Interviewer: The target is a YdcH family protein from an unclassified Methylobacterium.

Target sequence: MSHVPHELANEFPDQGGRIQALRQADGRFAALVERYHTINRAVHRMEARIEPVSDETERAARLERLRLKDEIARWLDAAPRGRQGAELAGH

Starting minibinder: MTAREEALEQAREVLAELPPDTPERRLAARALERAASPDASEDDVEDAVFFVRLAALVAAGVDPSELDFDEIYDEAVRDIEDVKRRRSQ

Folding the sequences together gives this model.
């Protein structure tokens, strides 16, 4: 199947396992990932040339996708790599 | 009628009351067509309800910069879950 722009695998290379583990461990993160998938599909449909929305709506959706991506990044930064990430973050 | 079919019918009723010329309405109509396909996924149904709610807010005059996409998503999921809940009672 053709690549979908802005998939989490493309935005966070080599982090699929960490993302899946966090999704299973914390329902808040799972919801965040689902919101990202929904907004990404929404932006993709808006970019389709058949039925575009207003430019303002499309821009707002792209900004939301960016906001959600940044939040996912913050979760990943707070959840250290591997099985004992909390110990590494305990400064 | 299945829960997904009922959720889509409710979304179609909302869409039918919107002004016919907004681009967001046309996108929502296309998302509903996709969700009505026999091979549509649960994501397709969520997307359709999401876009109908988005179109309704735009038609009500909400500035696109003020759209709360998290709330639109939460409400779309709730709409679908409410239909499922009613059918299981």
């Amino acid at each position: 199947m053709s690549h979908v722009p802005h998939e989490l695998a493309n935005e966070f290379p080599d982090q699929g396992g960490r993302i899946q583990a966090l999704r299973q461990a914390d329902g808040r993160f799972a919801a965040l990932v689902e919101r990202y998938h929904t907004i990404n599909r929404a932006v993709h449909r808006m970019e389709a040339r058949i039925e575009p929305v207003s430019d303002e709506t499309e821009r707002a959706a792209r900004l939301e996708r960016l906001r959600l991506k940044d939040e996912i990044a913050r979760w990943l930064d707070a959840a250290p790599r591997g099985r004992q990430g909390a110990e590494l973050a305990g400064h | 009628m299945t829960a997904r079919e009922e959720a889509l019918e409710q979304a179609r009723e909302v869409l039918a009351e919107l002004p016919p010329d907004t681009p967001e309405r046309r996108l929502a109509a296309r998302a509903l067509e996709r969700a009505a396909s026999p091979d549509a996924s649960e994501d397709d149904v969520e997307d359709a309800v999401f876009f109908v709610r988005l179109a309704a807010l735009v038609a009500a005059g909400v500035d696109p910069s003020e759209l709360d996409f998290d709330e639109i998503y939460d409400e779309a999921v709730r709409d679908i879950e409410d239909v499922k809940r009613r059918r299981s009672q």

Designer: Every structure and binding outcome here is a computed prediction, not a measurement.

Interviewer: The first variant is p.Asp43Trp. The binder's Asp43, in helix 3, forms a salt bridge with the target's Arg41 and lies near its like-charged Glu34. What happens?

Designer: The mutation is predicted to impair binding. No reliable pose emerges, so the cause is uncertain, though tryptophan may be too bulky here.

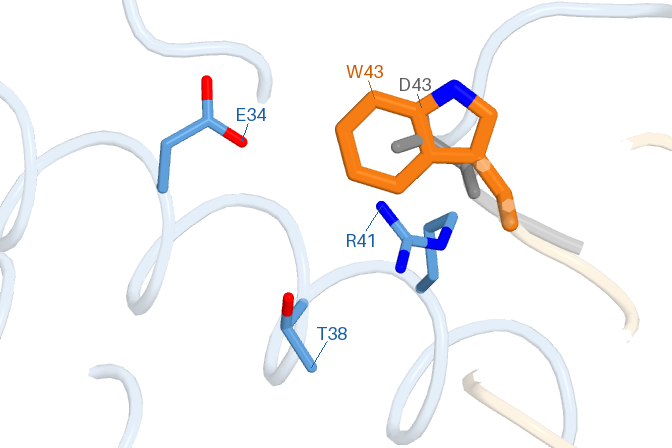
The p.Asp43Trp site beside target Glu34, Thr38 and Arg41, with the old side chain gray, the new one orange and target residues blue. Throughout, dashed lines are the polar contacts of just the one model drawn; some don't hold up in repeat predictions, and the text doesn't count them.

Interviewer: A turn along, the binder's Asp47 pairs with the target's Arg41 and Arg45. What about p.Asp47Glu?

Designer: Predicted binding is impaired, and the binder's placement becomes uncertain. The charge is unchanged, so the shorter reach of aspartate may matter.

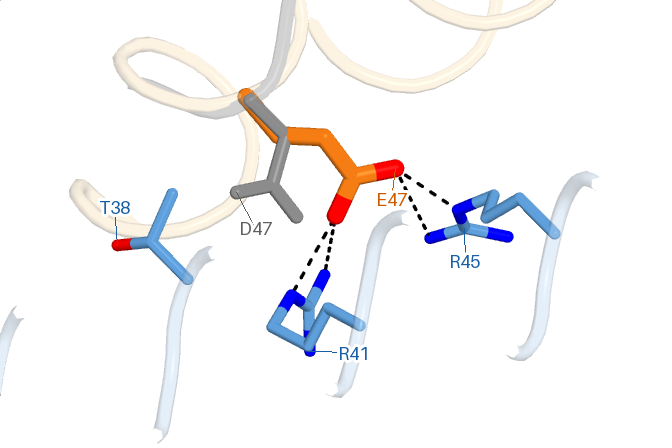
The p.Asp47Glu site with target Thr38, Arg41 and Arg45.

Interviewer: And p.Asp47Val, replacing that same arginine partner?

Designer: That is predicted to impair binding severely, again without a dependable pose. Valine cannot form salt bridges, so the two results suggest that both charge and geometry count.

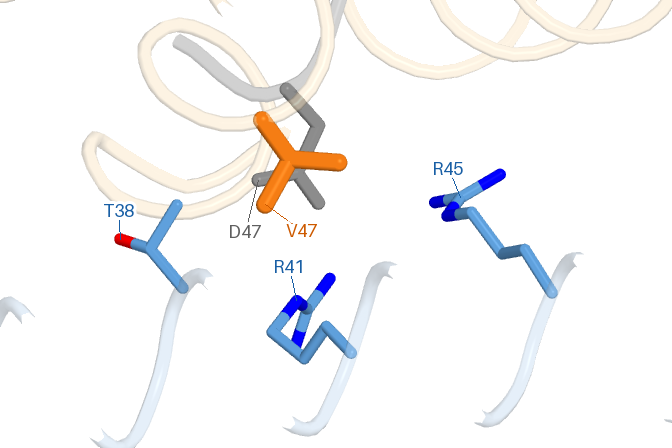
The p.Asp47Val site with target Thr38, Arg41 and Arg45.

Interviewer: Next, p.Glu6Leu comes with p.Pro64Leu. The binder's Glu6, in helix 1, has no steady target contact, while its loop residue Pro64 rests on the target's Glu56 and Thr57.

Designer: Together they are predicted to impair binding. There is no trustworthy pose to inspect, and neither mutation can be blamed individually.

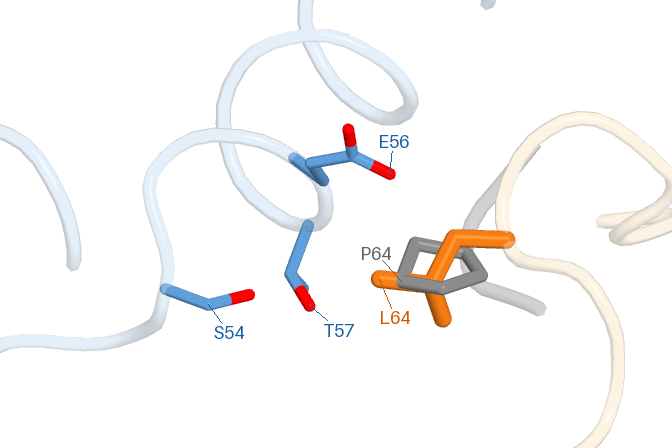
The p.Pro64Leu site with target Ser54, Glu56 and Thr57.

Interviewer: In helix 4, the binder's Tyr73 lies against the target's Glu34, Arg35 and Thr38. How does p.Tyr73Ile fare?

Designer: It is predicted to improve binding greatly, and this variant becomes the incumbent. Ile73 keeps the packing on Arg35 and Thr38 but leaves Glu34. The binder's Phe50 shifts from the target's Thr38 to Ala42, and the binder's Arg26 stops packing against the target's Glu51. A compact hydrophobic side chain probably lets the helices settle together better than the long aromatic one does.

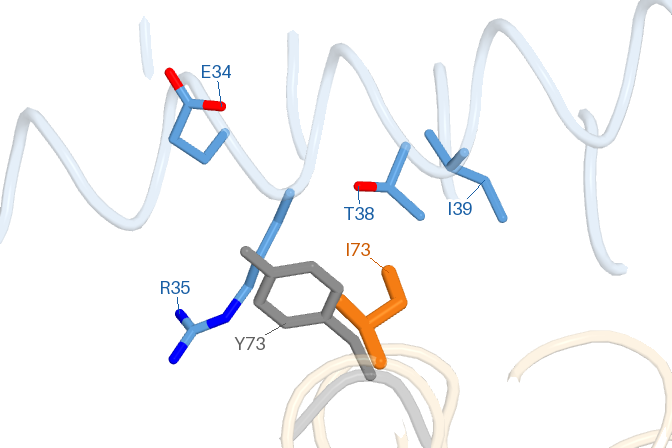
The p.Tyr73Ile site with target Glu34, Arg35, Thr38 and Ile39.

Interviewer: In this incumbent, Leu54 of helix 3 touches the target's Thr57. What does p.Leu54Ser do?

Designer: It is expected to impair binding. Ser54 makes no steady target contact, and the binder's Asp47 loses its salt bridge to the target's Arg45. Serine is probably too small and polar to fill leucine's space.

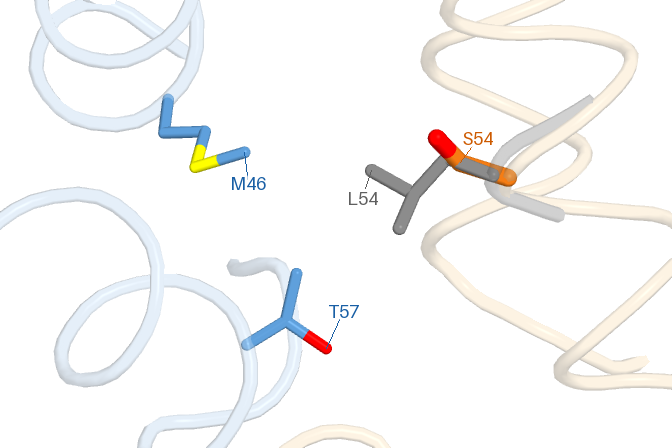
The p.Leu54Ser site with target Met46 and Thr57.

Interviewer: The binder's Phe69, in helix 4, nestles among the target's Ile39, Ala60, Ala61 and Glu64. What follows from p.Phe69Val?

Designer: A large impairment of predicted binding. Valine reaches the same residues, and new contacts appear elsewhere, but the binder's Asp70 loses its salt bridge to the target's Arg67, and the binder's Glu24 stops packing against the target's Thr57. Small alanines leave room for a ring, and valine likely underfills that room.

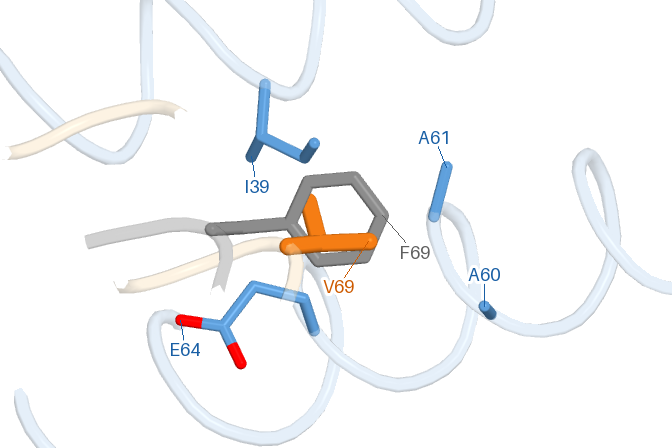
The p.Phe69Val site with target Ile39, Ala60, Ala61 and Glu64.

Interviewer: Over in helix 2, the binder's Leu27 meets Glu51 and Val53 in a target loop. What about p.Leu27His?

Designer: This one is predicted to improve binding and takes over as the incumbent. His27 packs against the target's Arg45 and Val53 and hydrogen-bonds to the backbone of Glu51. The binder's Arg34 also reaches the target's Arg45, and its Phe51 reaches the target's Met46. Histidine plausibly suits this loop because it can pack while also satisfying an exposed backbone group, which leucine's side chain cannot do.

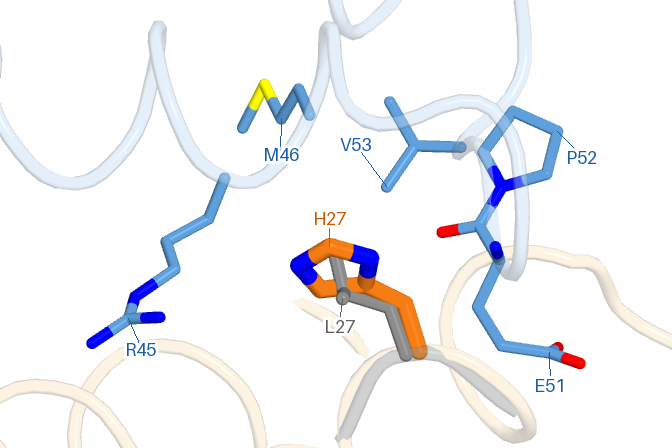
The p.Leu27His site with target Arg45, Met46, Glu51, Pro52 and Val53.

Interviewer: The binder's Asp43 still pairs with the target's Arg41. How does p.Asp43Phe compare?

Designer: Predicted binding is essentially unchanged, so the incumbent stays. Phe43 lies against Arg41, and that packing may offset the lost salt bridge. The charge therefore seems dispensable here. The earlier tryptophan result could reflect its larger ring or the different background.

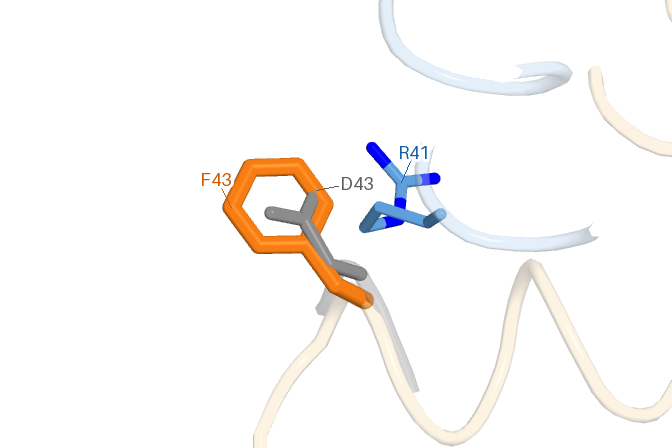
The p.Asp43Phe site with target Arg41.

Interviewer: What of p.Val14Arg? The binder's Val14, in helix 1, has no steady contact with the target.

Designer: It makes no appreciable difference to predicted binding. Arginine finds no lasting partner on the target either, presumably because it is too far away.

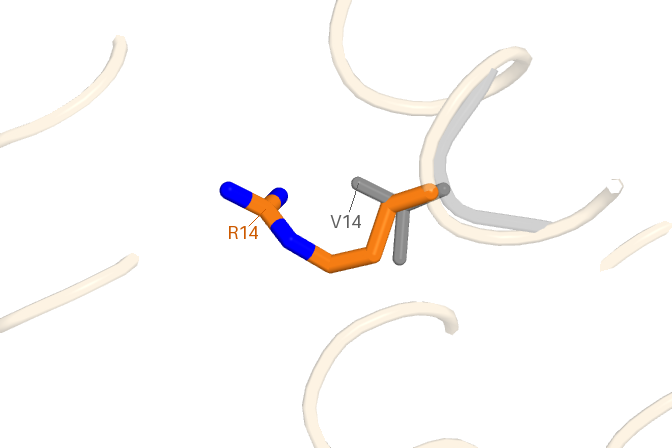
The p.Val14Arg site, with no target residue near enough to draw.

Interviewer: Then p.Pro64Thr, alone, replaces the binder's proline that rests on the target's Glu56 and Thr57.

Designer: Binding is predicted to stay about level. Thr64 keeps the contact with Glu56 and gives up Thr57. Proline appears inessential, though that does not tell us which leucine hurt the earlier double variant.

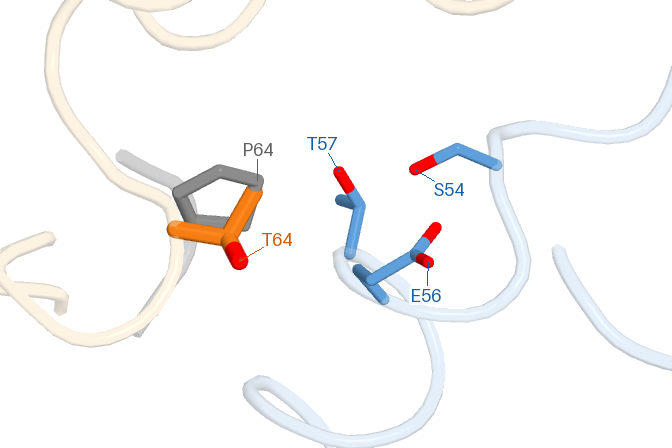
The p.Pro64Thr site with target Ser54, Glu56 and Thr57.

Interviewer: Back at the binder's Leu54, against the target's Thr57, what does p.Leu54Phe bring?

Designer: It is predicted to impair binding sharply. Phe54 still touches Thr57, but the binder's Phe50 comes off the target's Ala42, and its Phe51 comes off the target's Arg45 and Met46. The ring probably props its neighbors away from the surface. Taken with serine, this points to a space sized for leucine.

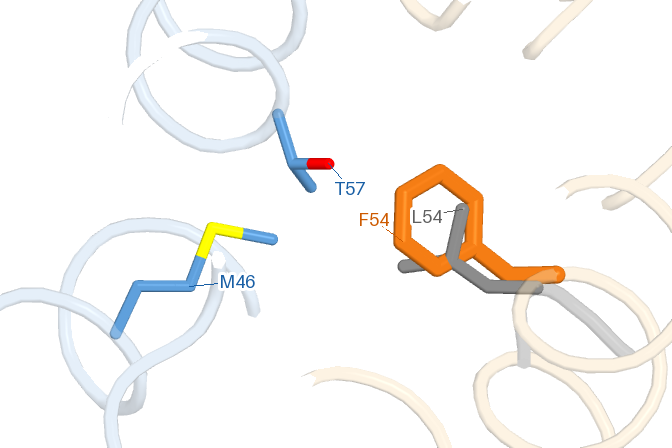
The p.Leu54Phe site with target Met46 and Thr57.

Interviewer: Now p.Pro19Thr comes with p.Glu46Gln. The binder's Pro19 is in a loop with no steady target contact. Its Glu46, in helix 3, hydrogen-bonds to the target's Thr38 and forms a salt bridge with Arg41.

Designer: The pair is predicted to improve binding, and both mutations enter the incumbent. Thr19 makes no steady contact. Gln46 gives up the salt bridge, keeps the bond to Thr38 and adds one to the target's Glu34, while the binder's Asp70 gains a salt bridge with the target's Arg35. An amide can donate a hydrogen bond to a carboxylate that glutamate would repel. That is a plausible explanation, but neither mutation is tested alone.

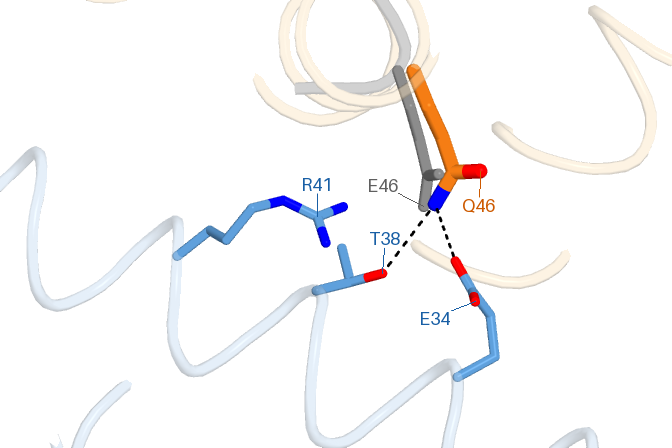
The p.Glu46Gln site with target Glu34, Thr38 and Arg41.

Interviewer: Near the end of helix 4, the binder's Arg87 has no steady target partner. What happens with p.Arg87Phe?

Designer: The prediction shows no real change in binding. Phenylalanine also stays clear of the target, so it has nothing there to pack against.

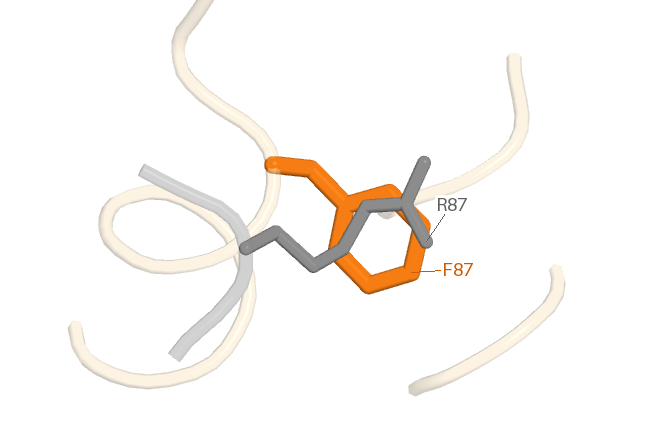
The p.Arg87Phe site, with no target residue near enough to draw.

Interviewer: The binder's Phe50, in helix 3, sits on the target's Ala42. And p.Phe50Tyr?

Designer: Predicted binding is heavily impaired. Tyr50 stays on Ala42 and the binder's Asp47 regains the target's Arg45, but the binder's Gln46 loses its bond to the target's Glu34. The added hydroxyl may fit poorly in a tight, nonpolar spot, though the contacts alone hardly explain so large an effect.

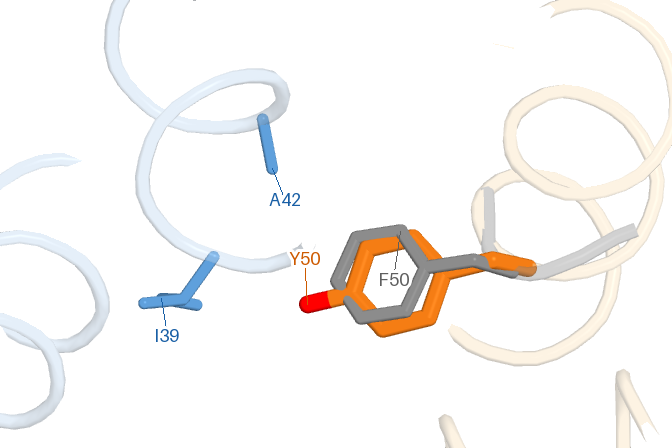
The p.Phe50Tyr site with target Ile39 and Ala42.

Interviewer: How about p.Glu17Arg, at a helix 1 position of the binder with no steady target contact?

Designer: Binding is expected to remain much the same. Arg17 gains no lasting contact, and the charge reversal is probably too distant to matter.

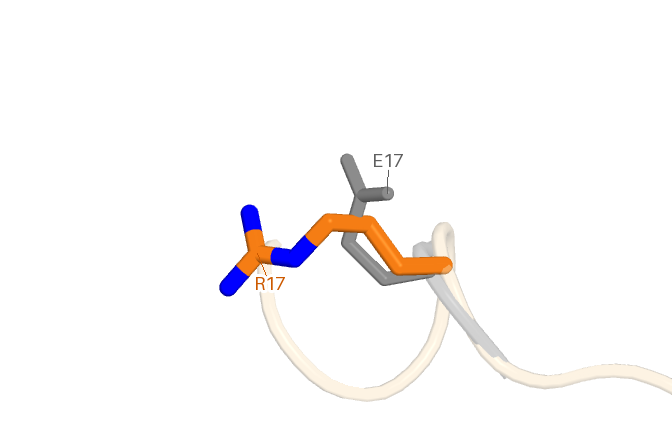
The p.Glu17Arg site, with no target residue near enough to draw.

Interviewer: The binder's Ile73 packs against the target's Arg35 and Thr38. What does p.Ile73Lys do?

Designer: It is predicted to impair binding substantially. Lys73 touches and hydrogen-bonds to Thr38 but leaves Arg35. The binder's Gln46 loses its bonds to the target's Glu34 and Thr38, although the binder's Asp47 again pairs with the target's Arg45. A positive charge is probably unwelcome beside Arg35, and lysine may compete with Gln46 for Thr38. Like tyrosine, it is longer and more polar than isoleucine.

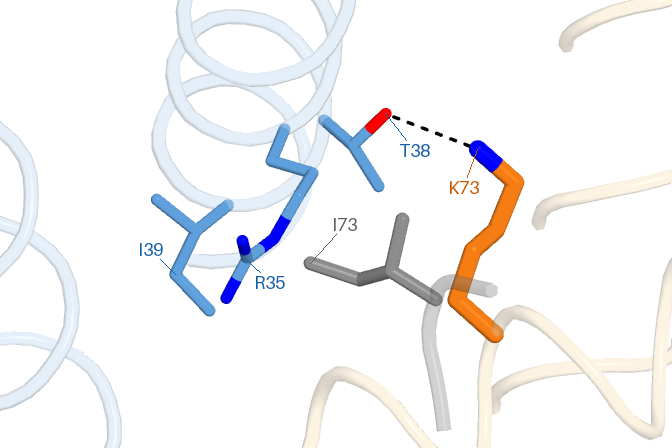
The p.Ile73Lys site with target Arg35, Thr38 and Ile39.

Interviewer: Which design is best overall?

Designer: The incumbent carrying p.Pro19Thr, p.Leu27His, p.Glu46Gln and p.Tyr73Ile. It is predicted to bind far better than the starting design, with a confidently modelled interface.

Final sequence: MTAREEALEQAREVLAELTPDTPERRHAARALERAASPDASEDDVQDAVFFVRLAALVAAGVDPSELDFDEIIDEAVRDIEDVKRRRSQ

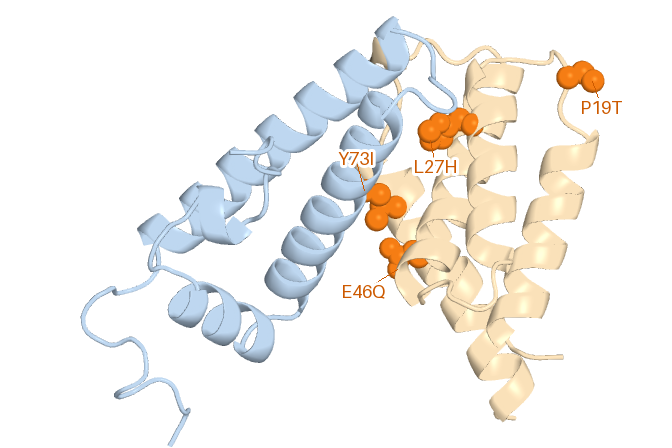
The final complex, with the target pale blue, the binder pale orange and side chains that differ from the start as orange spheres.

Interviewer: What does this target want from a binder?

Designer: The predictions favor closely fitted hydrophobic side chains against the target's helices: binder Phe69 over Ile39, Ala60 and Ala61, binder Phe50 on Ala42, binder Leu54 on Thr57, and binder Ile73 against Arg35 and Thr38.

Around these, they favor aspartate at binder position 47, facing the target's Arg41, and histidine at 27, bonding to the target's loop backbone. Glutamine at 46, between the target's Glu34 and Thr38, is supported only together with threonine at 19. The binder's Glu24, Phe51, Asp70 and Asp74 also contribute modelled contacts, but are never varied. Binder positions 43 and 64 tolerate some change, and the substitutions at 14, 17 and 87 matter little.

The predictions argue against shrinking the binder's Phe69, resizing Leu54 in either direction, adding a hydroxyl to Phe50, lengthening Asp47 or removing its charge, and putting tryptophan at 43 or a long, polar side chain at 73.